The target is a DUF4189 domain-containing protein.

Target sequence: MRHLAVALPLLWLADATAPAVKPRILAGPEIIAAFEGKTVAGAYADGLAVKETYAVGGAITYWDPRGEDTGNWSVMNNLFCTFYSSMAGGCFRVVQVSANCFDYYAMTTSPEEALNPTGKSAYTARASVQGMASTCPDELQA

Starting minibinder, 68 residues: MPAEPDENGAAFEIEVGDSVFYVEYDPESGAISSLDNTADLTAEEFAEFVRKLLERIEAIEEEYEARQ

Folding the sequences together gives this model.
């Protein structure tokens, strides 16, 4: 009776492996759907708090504990590009790590590294869209 | 938030409309600095700026990787 495969079928178990165990790199249209007209809040990899609003039409309002700035955003080639009046900018791969959690990787980070970061926190910042509960892994452990 | 590019950065100009933007790009960090204000660009002009910028960066990245 060793092949009682009995336990098997019933155990589609938590096939809800659907848990977004694997981060996803957003394509350009998905970045727009996630961020356009929204405010995101989170922190840089070193823990400094940050908040940005990405207005329809391409304007940015930026805040951190030291003050605010303004800028422009555009989505091009599946990259999220942000520029500011008084700070350096960049183009980023956006990785959705959970339903409401997004990591920004500088474009110099390969897609493979962005999906499977090794060792150090390679992202520039991690943020969630305001108006919804954050699902970022580290925010619940503070 | 990005650090300013250093001696390893590339510098170039991008023309959009009647404006010229002096840009520095650091291929190690990905930081991009513009000394000129992009805020006066329309959304369409800013998209063109970004398009030209990414074309130049792609060429720089290919050269940088060839040096590795």
């Amino acid at each position: 009776m060793r092949h009682l495969a009995v336990a098997l079928p019933l155990l589609w178990l938590a096939d809800a492996t659907a848990p977004a165990v694997k981060p996803r790199i957003l394509a350009g249209p998905e970045i727009i759907a996630a961020f356009e007209g929204k405010t995101v809040a989170g922190a840089y990899a070193d823990g400094l708090a940050v908040k940005e609003t990405y207005a329809v039409g391409g304007a940015i309002t930026y805040w951190d504990p030291r003050g605010e700035d303004t800028g422009n955003w555009s989505v091009m080639n599946n990259l999220f590009c942000t520029f500011y009046s008084s700070m350096a900018g960049g183009c980023f791969r956006v990785v959705q790590v959970s339903a409401n959690c997004f990591d920004y990787y500088a474009m110099t980070t390969s897609p493979e590294e962005a999906l499977n970061p090794t060792g150090k926190s390679a992202y520039t910042a991690r943020a969630s869209v305001q108006g919804m509960a954050s699902t970022c892994p580290d925010e619940l452990q503070a | 938030m990005p650090a300013e590019p250093d001696e390893n950065g590339a510098a170039f100009e991008i023309e959009v409309g009647d404006s010229v933007f002096y840009v520095e790009y650091d291929p190690e960090s990905g930081a991009i600095s513009s000394l000129d204000n992009t805020a006066d660009l329309t959304a369409e002009e800013f998209a063109e700026f970004v398009r030209k910028l990414l074309e130049r960066i792609e060429a720089i990245e290919e050269e940088y990787e060839a040096r590795q």

Every structure and verdict here comes from prediction, not from measurement.

Q: The first mutant combines P5Y and F46R. The binder's Pro5, in the N-terminal loop, has no steady partner, while Phe46, on its helix, lies against target Asn72, Trp73, Ser74 and Phe83. Would we regret ordering it?

A: No, predicted binding improves, and this mutant becomes the template for further substitutions. Tyr5 grazes target Ala88, and Arg46 keeps only the packing with Asn72. Binder Met1 gains contacts with target Val50 and Glu52, so a better-seated N-terminus may contribute, though neither substitution can take sole credit.

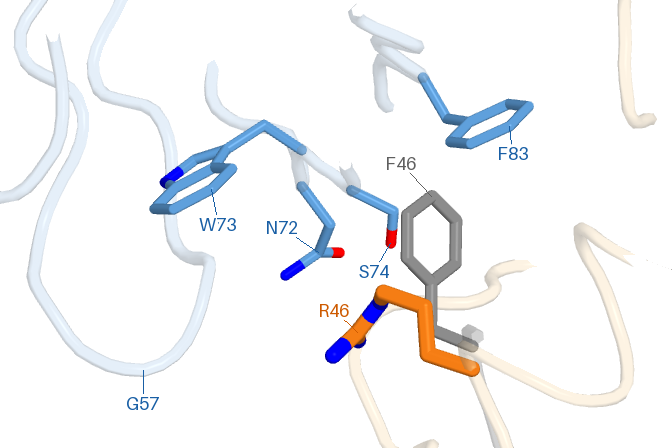
F46R beside target Asn72, Trp73, Ser74 and Phe83, with the old side chain gray, the new one orange and the target blue. Only one of the repeated predictions is pictured each time, with dashes for its possible hydrogen bonds; the text counts only contacts that most of the models share.

Q: Leu53, on the binder's helix, rests on target Phe83. Is L53I bad news for binding?

A: Yes, predicted binding is worse, so the template stands. Ile53 still meets Phe83, and the contacts do not explain the loss. Perhaps a side chain that branches next to the backbone suits the helix less well.

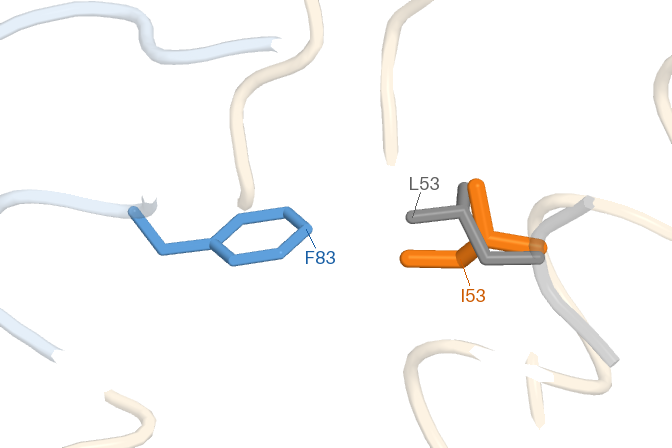
L53I beside target Phe83.

Q: What verdict would you give A47V with L53Y? Both are on the helix, where Ala47 brushes target Met76 and Leu53 meets target Phe83.

A: Very unfavourable; predicted binding falls sharply, and we keep the template. Val47 still only brushes Met76, while Tyr53 reaches target Phe83 and Cys91. The binder shifts, and its Met1 loses target Val50 and Glu52, possibly because the larger ring needs room.

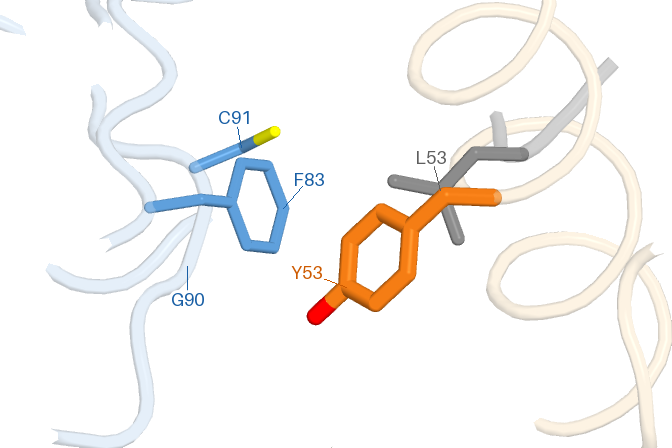
L53Y with target Phe83, Gly90 and Cys91.

Q: Ile32, on the binder's third strand, lies against target Phe83 and Gly90 and shares a backbone hydrogen bond with Gly89. Binder Arg46 touches target Asn72. I32M with R46L would impair recognition: true?

A: True, predicted recognition is impaired, and both are dropped. Met32 keeps the same partners, and Leu46 adds target Ser74 and Phe83. The contacts offer no clear cause, and either substitution could be responsible.

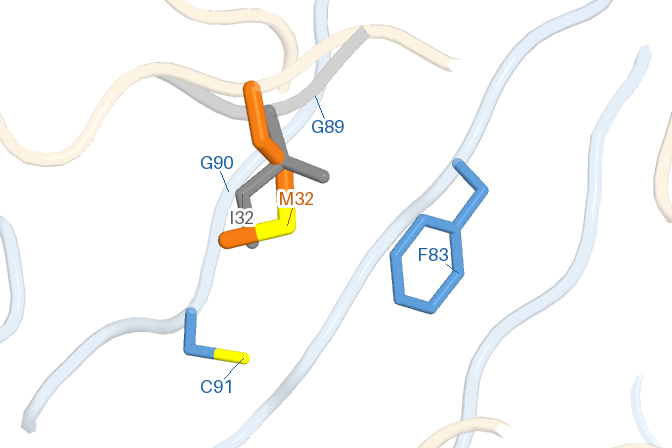
I32M among target Phe83, Gly89, Gly90 and Cys91.

Q: Binder Ala39, in a loop, skims target Asn72, and Leu54, on the helix, nestles among target Met76, Asn77, Cys91 and Met107. Is A39K with L54M an order we would regret?

A: Probably; the prediction is far worse, and the template stays. The mutant cannot be placed reliably on the target. That largely nonpolar patch may prefer leucine to flexible methionine, but the new lysine could equally be the trouble.

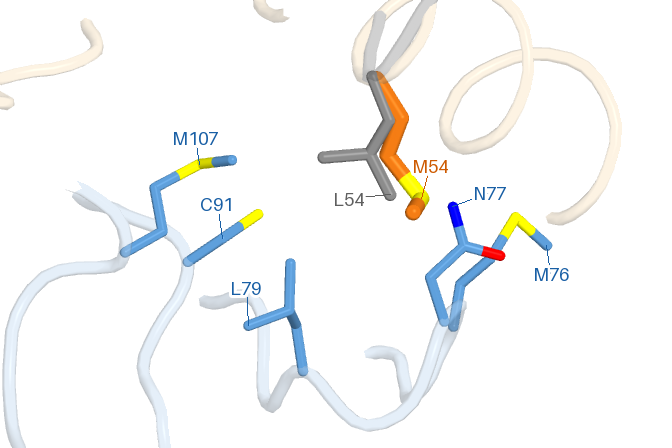
L54M laid onto the template's pose, with target Met76, Asn77, Leu79, Cys91 and Met107.

Q: Binder Met1 contacts target Val50, Glu52, Phe92, Tyr104 and Ala125, with backbone hydrogen bonds to Glu52, Thr82 and Tyr84. Binder Pro2 lies on target Tyr62, Tyr84 and Met87, and loop residue Thr38 hardly reaches target Asn72 and Phe83. May I ask whether M1P, P2S and T38L together are bad news?

A: No, they are good news for predicted binding, and all three enter the template. Pro1 sits against target Tyr44, Phe92, Tyr104 and Ala125, keeping the bonds to Thr82 and Tyr84. Ser2 holds on to Tyr84 and Met87 and adds hydrogen bonds to Tyr44 and the backbone of target Ala88. Leu38 settles onto Asn72 and Phe83. Both the new bonds and the extra nonpolar cover could help, but their shares cannot be separated.

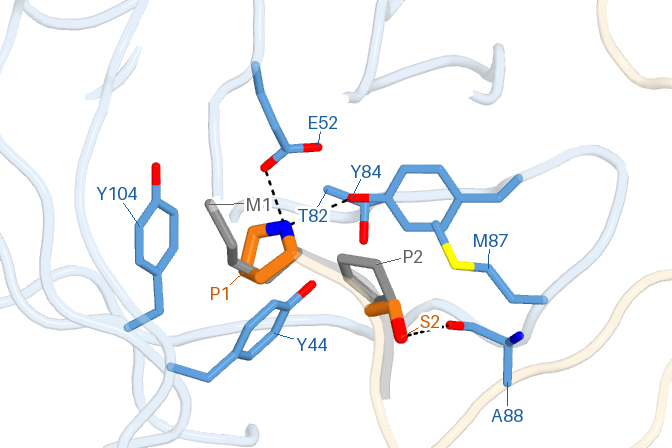
M1P and P2S with target Tyr44, Glu52, Thr82, Tyr84, Met87, Ala88 and Tyr104.

Q: How would you judge P1Y, I32L and R51S together? Pro1 occupies the target's aromatic cluster, Ile32 meets target Phe83, Gly89 and Gly90, and Arg51 leans from the helix onto target Met76.

A: Unfavourably; computed binding drops a long way, and none is kept. Leu32 preserves the strand contacts, but Tyr1 only grazes target Tyr44 and Ala88, and Ser51 scarcely reaches Met76. Binder Ser2 and Ala3 lose contacts too, suggesting that tyrosine unseats the N-terminus.

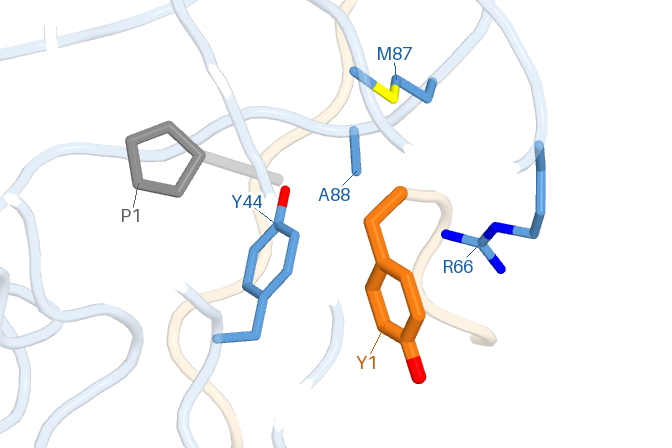
P1Y, with the old binder laid onto the new pose, near target Tyr44, Arg66, Met87 and Ala88.

Q: On the third strand, Ile32 covers target Phe83 and Gly90, and Ser33 lightly touches target Ala88. True or false: I32T with S33M would impair recognition?

A: True, and severely in the prediction, so the template is unchanged. No dependable bound arrangement emerges. A hydroxyl at position 32 may be unwelcome against the phenylalanine ring, although Met33 may share the blame.

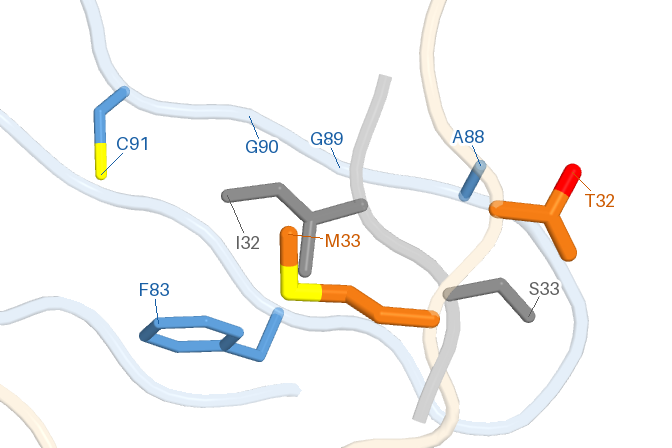
I32T and S33M laid onto the template's pose, with target Phe83, Ala88, Gly89 and Gly90.

Q: In the current template, Arg46 touches target Asn72 and hydrogen-bonds to the backbone of target Gly57. Would we be sorry to order R46S?

A: Probably; binding is predicted to be much worse, so arginine stays. Ser46 hydrogen-bonds to target Asn72 and Ser74 instead, and binder Pro1 loses target Tyr44. Serine seems too short to reach Gly57, and its nearer bonds apparently do not compensate.

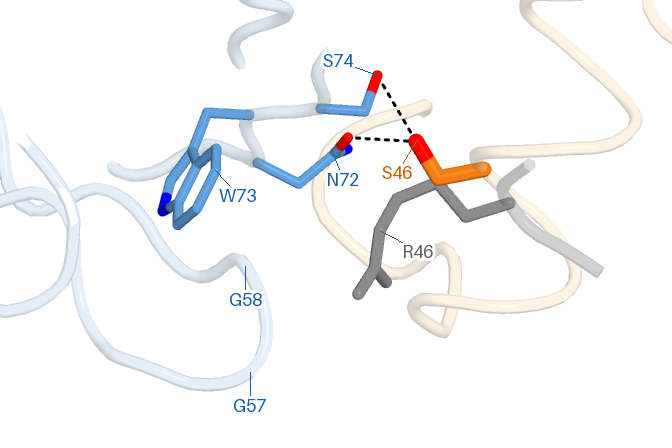
R46S with target Gly57, Asn72 and Ser74.

Q: Take the same arginine, with its links to target Gly57 and Asn72. Does R46Y spell bad news?

A: Yes, very bad news for modelled binding, and it is set aside. Tyr46 spreads over target Asn72, Trp73, Ser74 and Phe83 and bonds to the Trp73 backbone, but Gly57 is lost. Arginine's reach or positive charge appears to matter more here than broad packing.

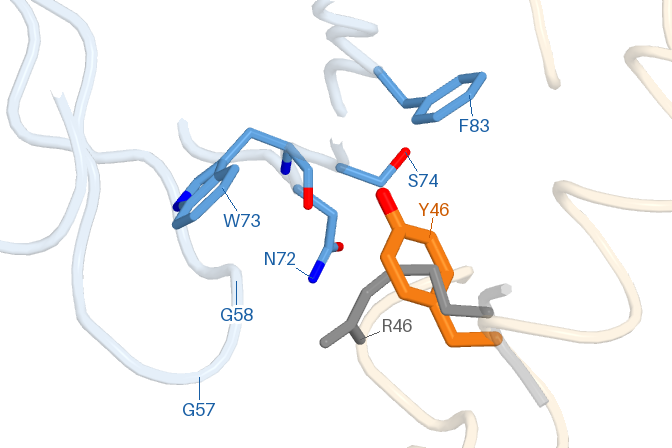
R46Y with target Gly57, Asn72, Trp73, Ser74 and Phe83.

Q: What is your verdict on R46Y joined by E28Y and A47I? Arg46 has the same partners, loop residue Glu28 skims target Thr108, and Ala47 skims target Met76.

A: Strongly unfavourable; predicted binding falls far below the template, which we retain. Tyr28 bonds through its backbone to Thr108, Ile47 grazes target Ser74 and Met76, and Tyr46 again packs broadly without reaching Gly57. Losing arginine could account for this, since R46Y is costly alone.

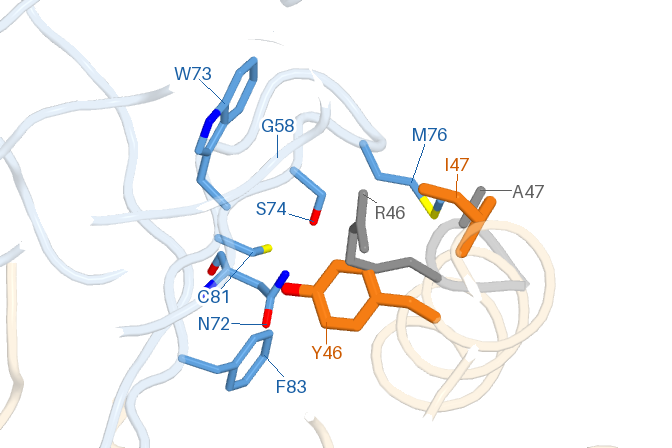
R46Y and A47I with target Asn72, Trp73, Ser74, Met76 and Phe83.

Q: Binder Ala39 now makes a backbone hydrogen bond to target Asn72, Arg51 lies on target Met76, and Leu54 fills the target patch around Met76, Leu79 and Met107. Suppose I claim that A39S, R51W and L54Q together impair recognition. Is that true?

A: True; predicted recognition suffers greatly, and all three are discarded. The binder's placement is too uncertain to read contacts from. Polar glutamine in a greasy patch is a plausible cause, but it is not tested alone.

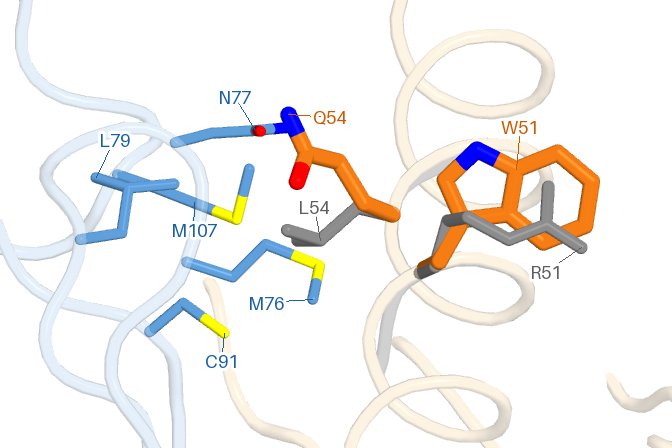
L54Q and R51W laid onto the template's pose, with target Met76, Asn77, Leu79, Cys91 and Met107.

Q: Would we regret a mutant carrying S2F, Y25I and A47I? Ser2 bonds to target Tyr44 and Ala88 and touches Tyr84 and Met87. Tyr25, on the second strand, brushes target Met107 and Thr108, as Ala47 brushes target Met76.

A: Probably; expected binding is far poorer, so the template holds. No trustworthy complex is predicted. Phenylalanine cannot make serine's side-chain hydrogen bond and may crowd the site, while Y25I might disturb the binder's own fold.

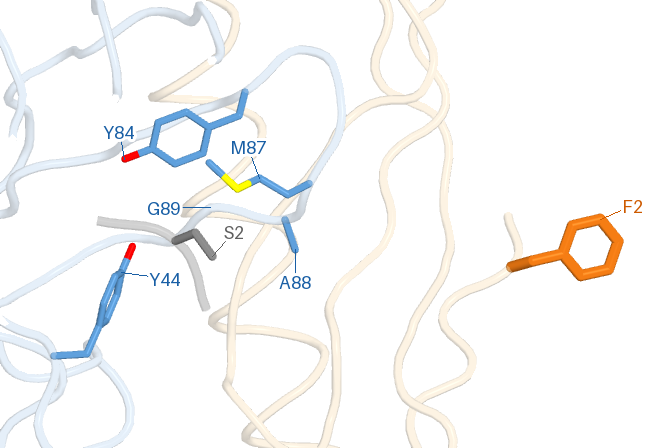
S2F laid onto the template's pose, with target Tyr44, Tyr84, Met87 and Ala88.

Q: Pro1 sits among target Tyr44, Phe92 and Tyr104. On the helix, Ala47 just reaches target Met76, and Phe49 lies on target Phe83. Are P1E, A47D and F49Q together bad news?

A: Yes, predicted binding is much weaker, and none goes forward. Asp47 presses on Met76, but Glu1 and Gln49 have no lasting contact, and binder Ser2 loses target Tyr44, Tyr84 and Met87. Charged or polar groups probably prefer water to these aromatic surfaces.

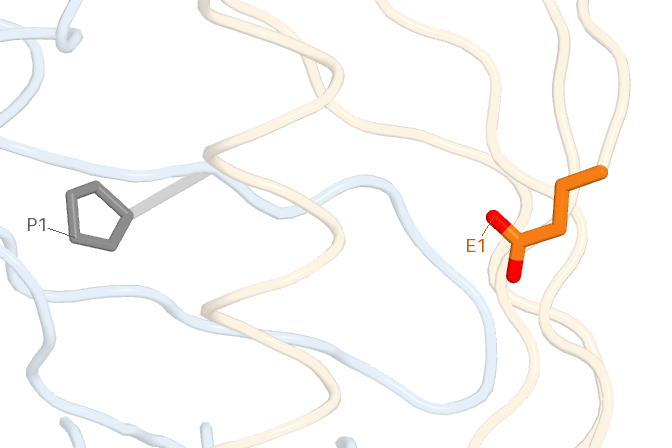
P1E, with the old binder laid onto the new pose and no target residue near enough to draw.

Q: Which verdict fits I32V with A47E? Ile32 covers target Phe83 and Gly90 and pairs with Gly89, while Ala47 is at the edge of target Met76.

A: Unfavourable; modelled binding goes down, and we stay with the template. Val32 keeps the same partners and Glu47 rests on Met76, while binder Ser2 trades its side-chain bond to target Ala88 for one to Tyr44. Valine may fill the space less fully, or the acid may suit Met76 poorly.

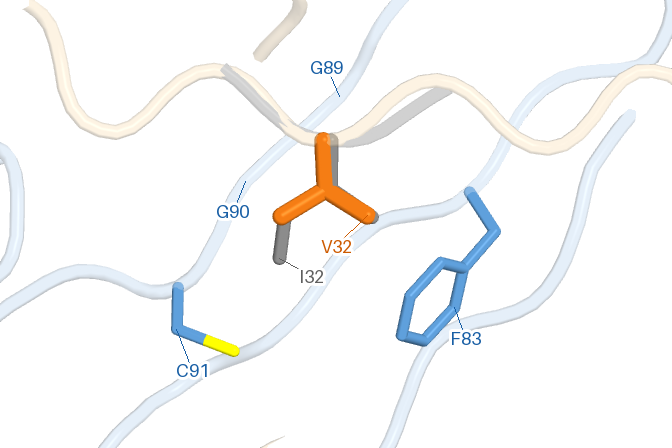
I32V among target Phe83, Gly89, Gly90 and Cys91.

Q: R46Q puts a neutral amide where arginine meets target Gly57 and Asn72. It would impair recognition: true or not?

A: True, by a wide predicted margin, and Arg46 remains. Gln46 only grazes target Asn72, Trp73 and Ser74, and binder Arg51 loses target Met76. As with serine and tyrosine, the Gly57 bond is absent, which suggests that polarity alone cannot replace arginine's length and charge.

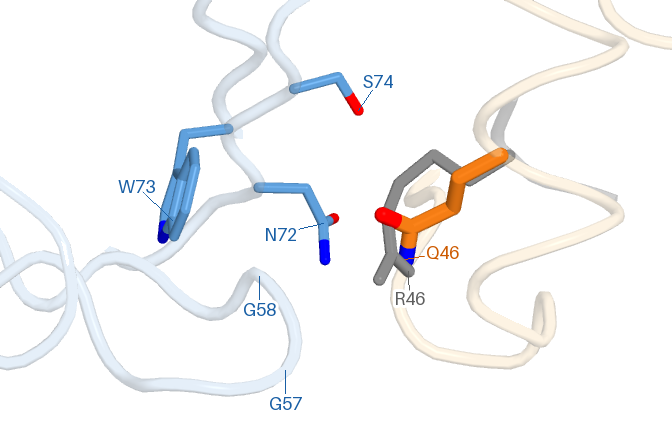
R46Q with target Gly57, Asn72, Trp73 and Ser74.

Q: Ala3, in the binder's N-terminal loop, makes a backbone-to-backbone hydrogen bond with target Ala88. Is A3L something we would regret ordering?

A: No, it improves predicted binding and joins the template. Leu3 keeps that bond and adds packing against target Phe92, Ala106 and Thr124. The longer side chain probably buries surface that alanine cannot reach.

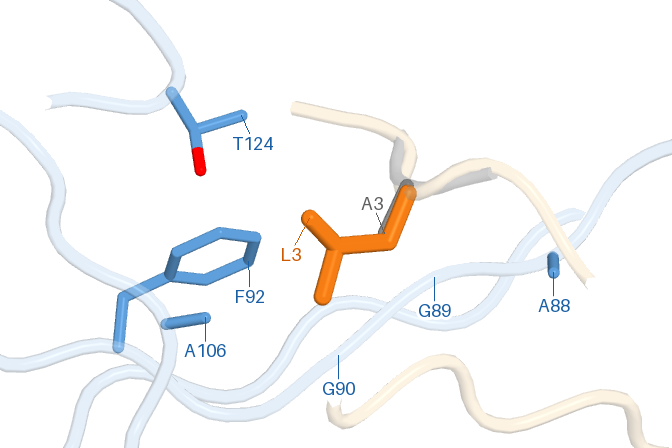
A3L with target Ala88, Phe92, Ala106 and Thr124.

The best design overall carries M1P, P2S, A3L, P5Y, T38L and F46R. It is predicted to bind far better than the starting design, with a confidently modelled interface.

Final sequence: PSLEYDENGAAFEIEVGDSVFYVEYDPESGAISSLDNLADLTAEERAEFVRKLLERIEAIEEEYEARQ

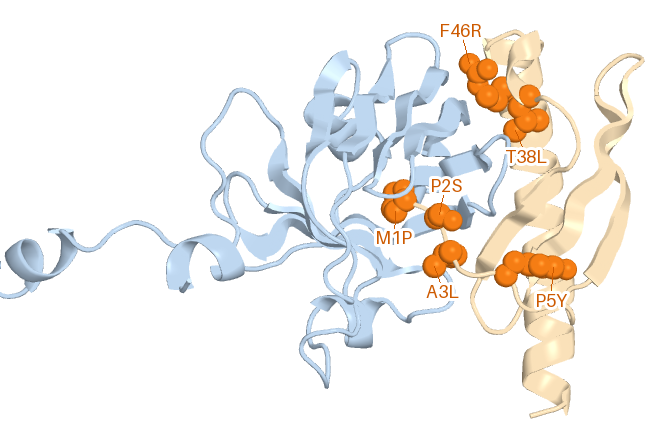
The final complex, with the target pale blue, the binder pale orange and the side chains that differ from the start as orange spheres.

What, then, does this target want? The predictions favour a closely fitted N-terminus: a compact nonpolar Pro1 among target Tyr44, Phe92 and Tyr104, a small hydrogen-bonding Ser2, and a larger nonpolar Leu3 reaching target Phe92 and Ala106. They also favour hydrophobic cover for target Phe83, supplied by binder Ile32, Leu38, Phe49, Val50 and Leu53, with Ile32 pairing to the backbone of target Gly89. Binder Val50, Arg51, Leu54 and Ile57 extend that cover over target Met76 and Met107. At position 46 they prefer arginine, which reaches the backbone of target Gly57.

The clearest things to avoid, each tested alone, are serine, tyrosine or glutamine at binder position 46 and isoleucine at 53. Combined substitutions also argue, less directly, against tyrosine or glutamate at 1, an aromatic ring at 2 or 53, glutamine at 49 or 54, and replacing Ile32 even with a close relative.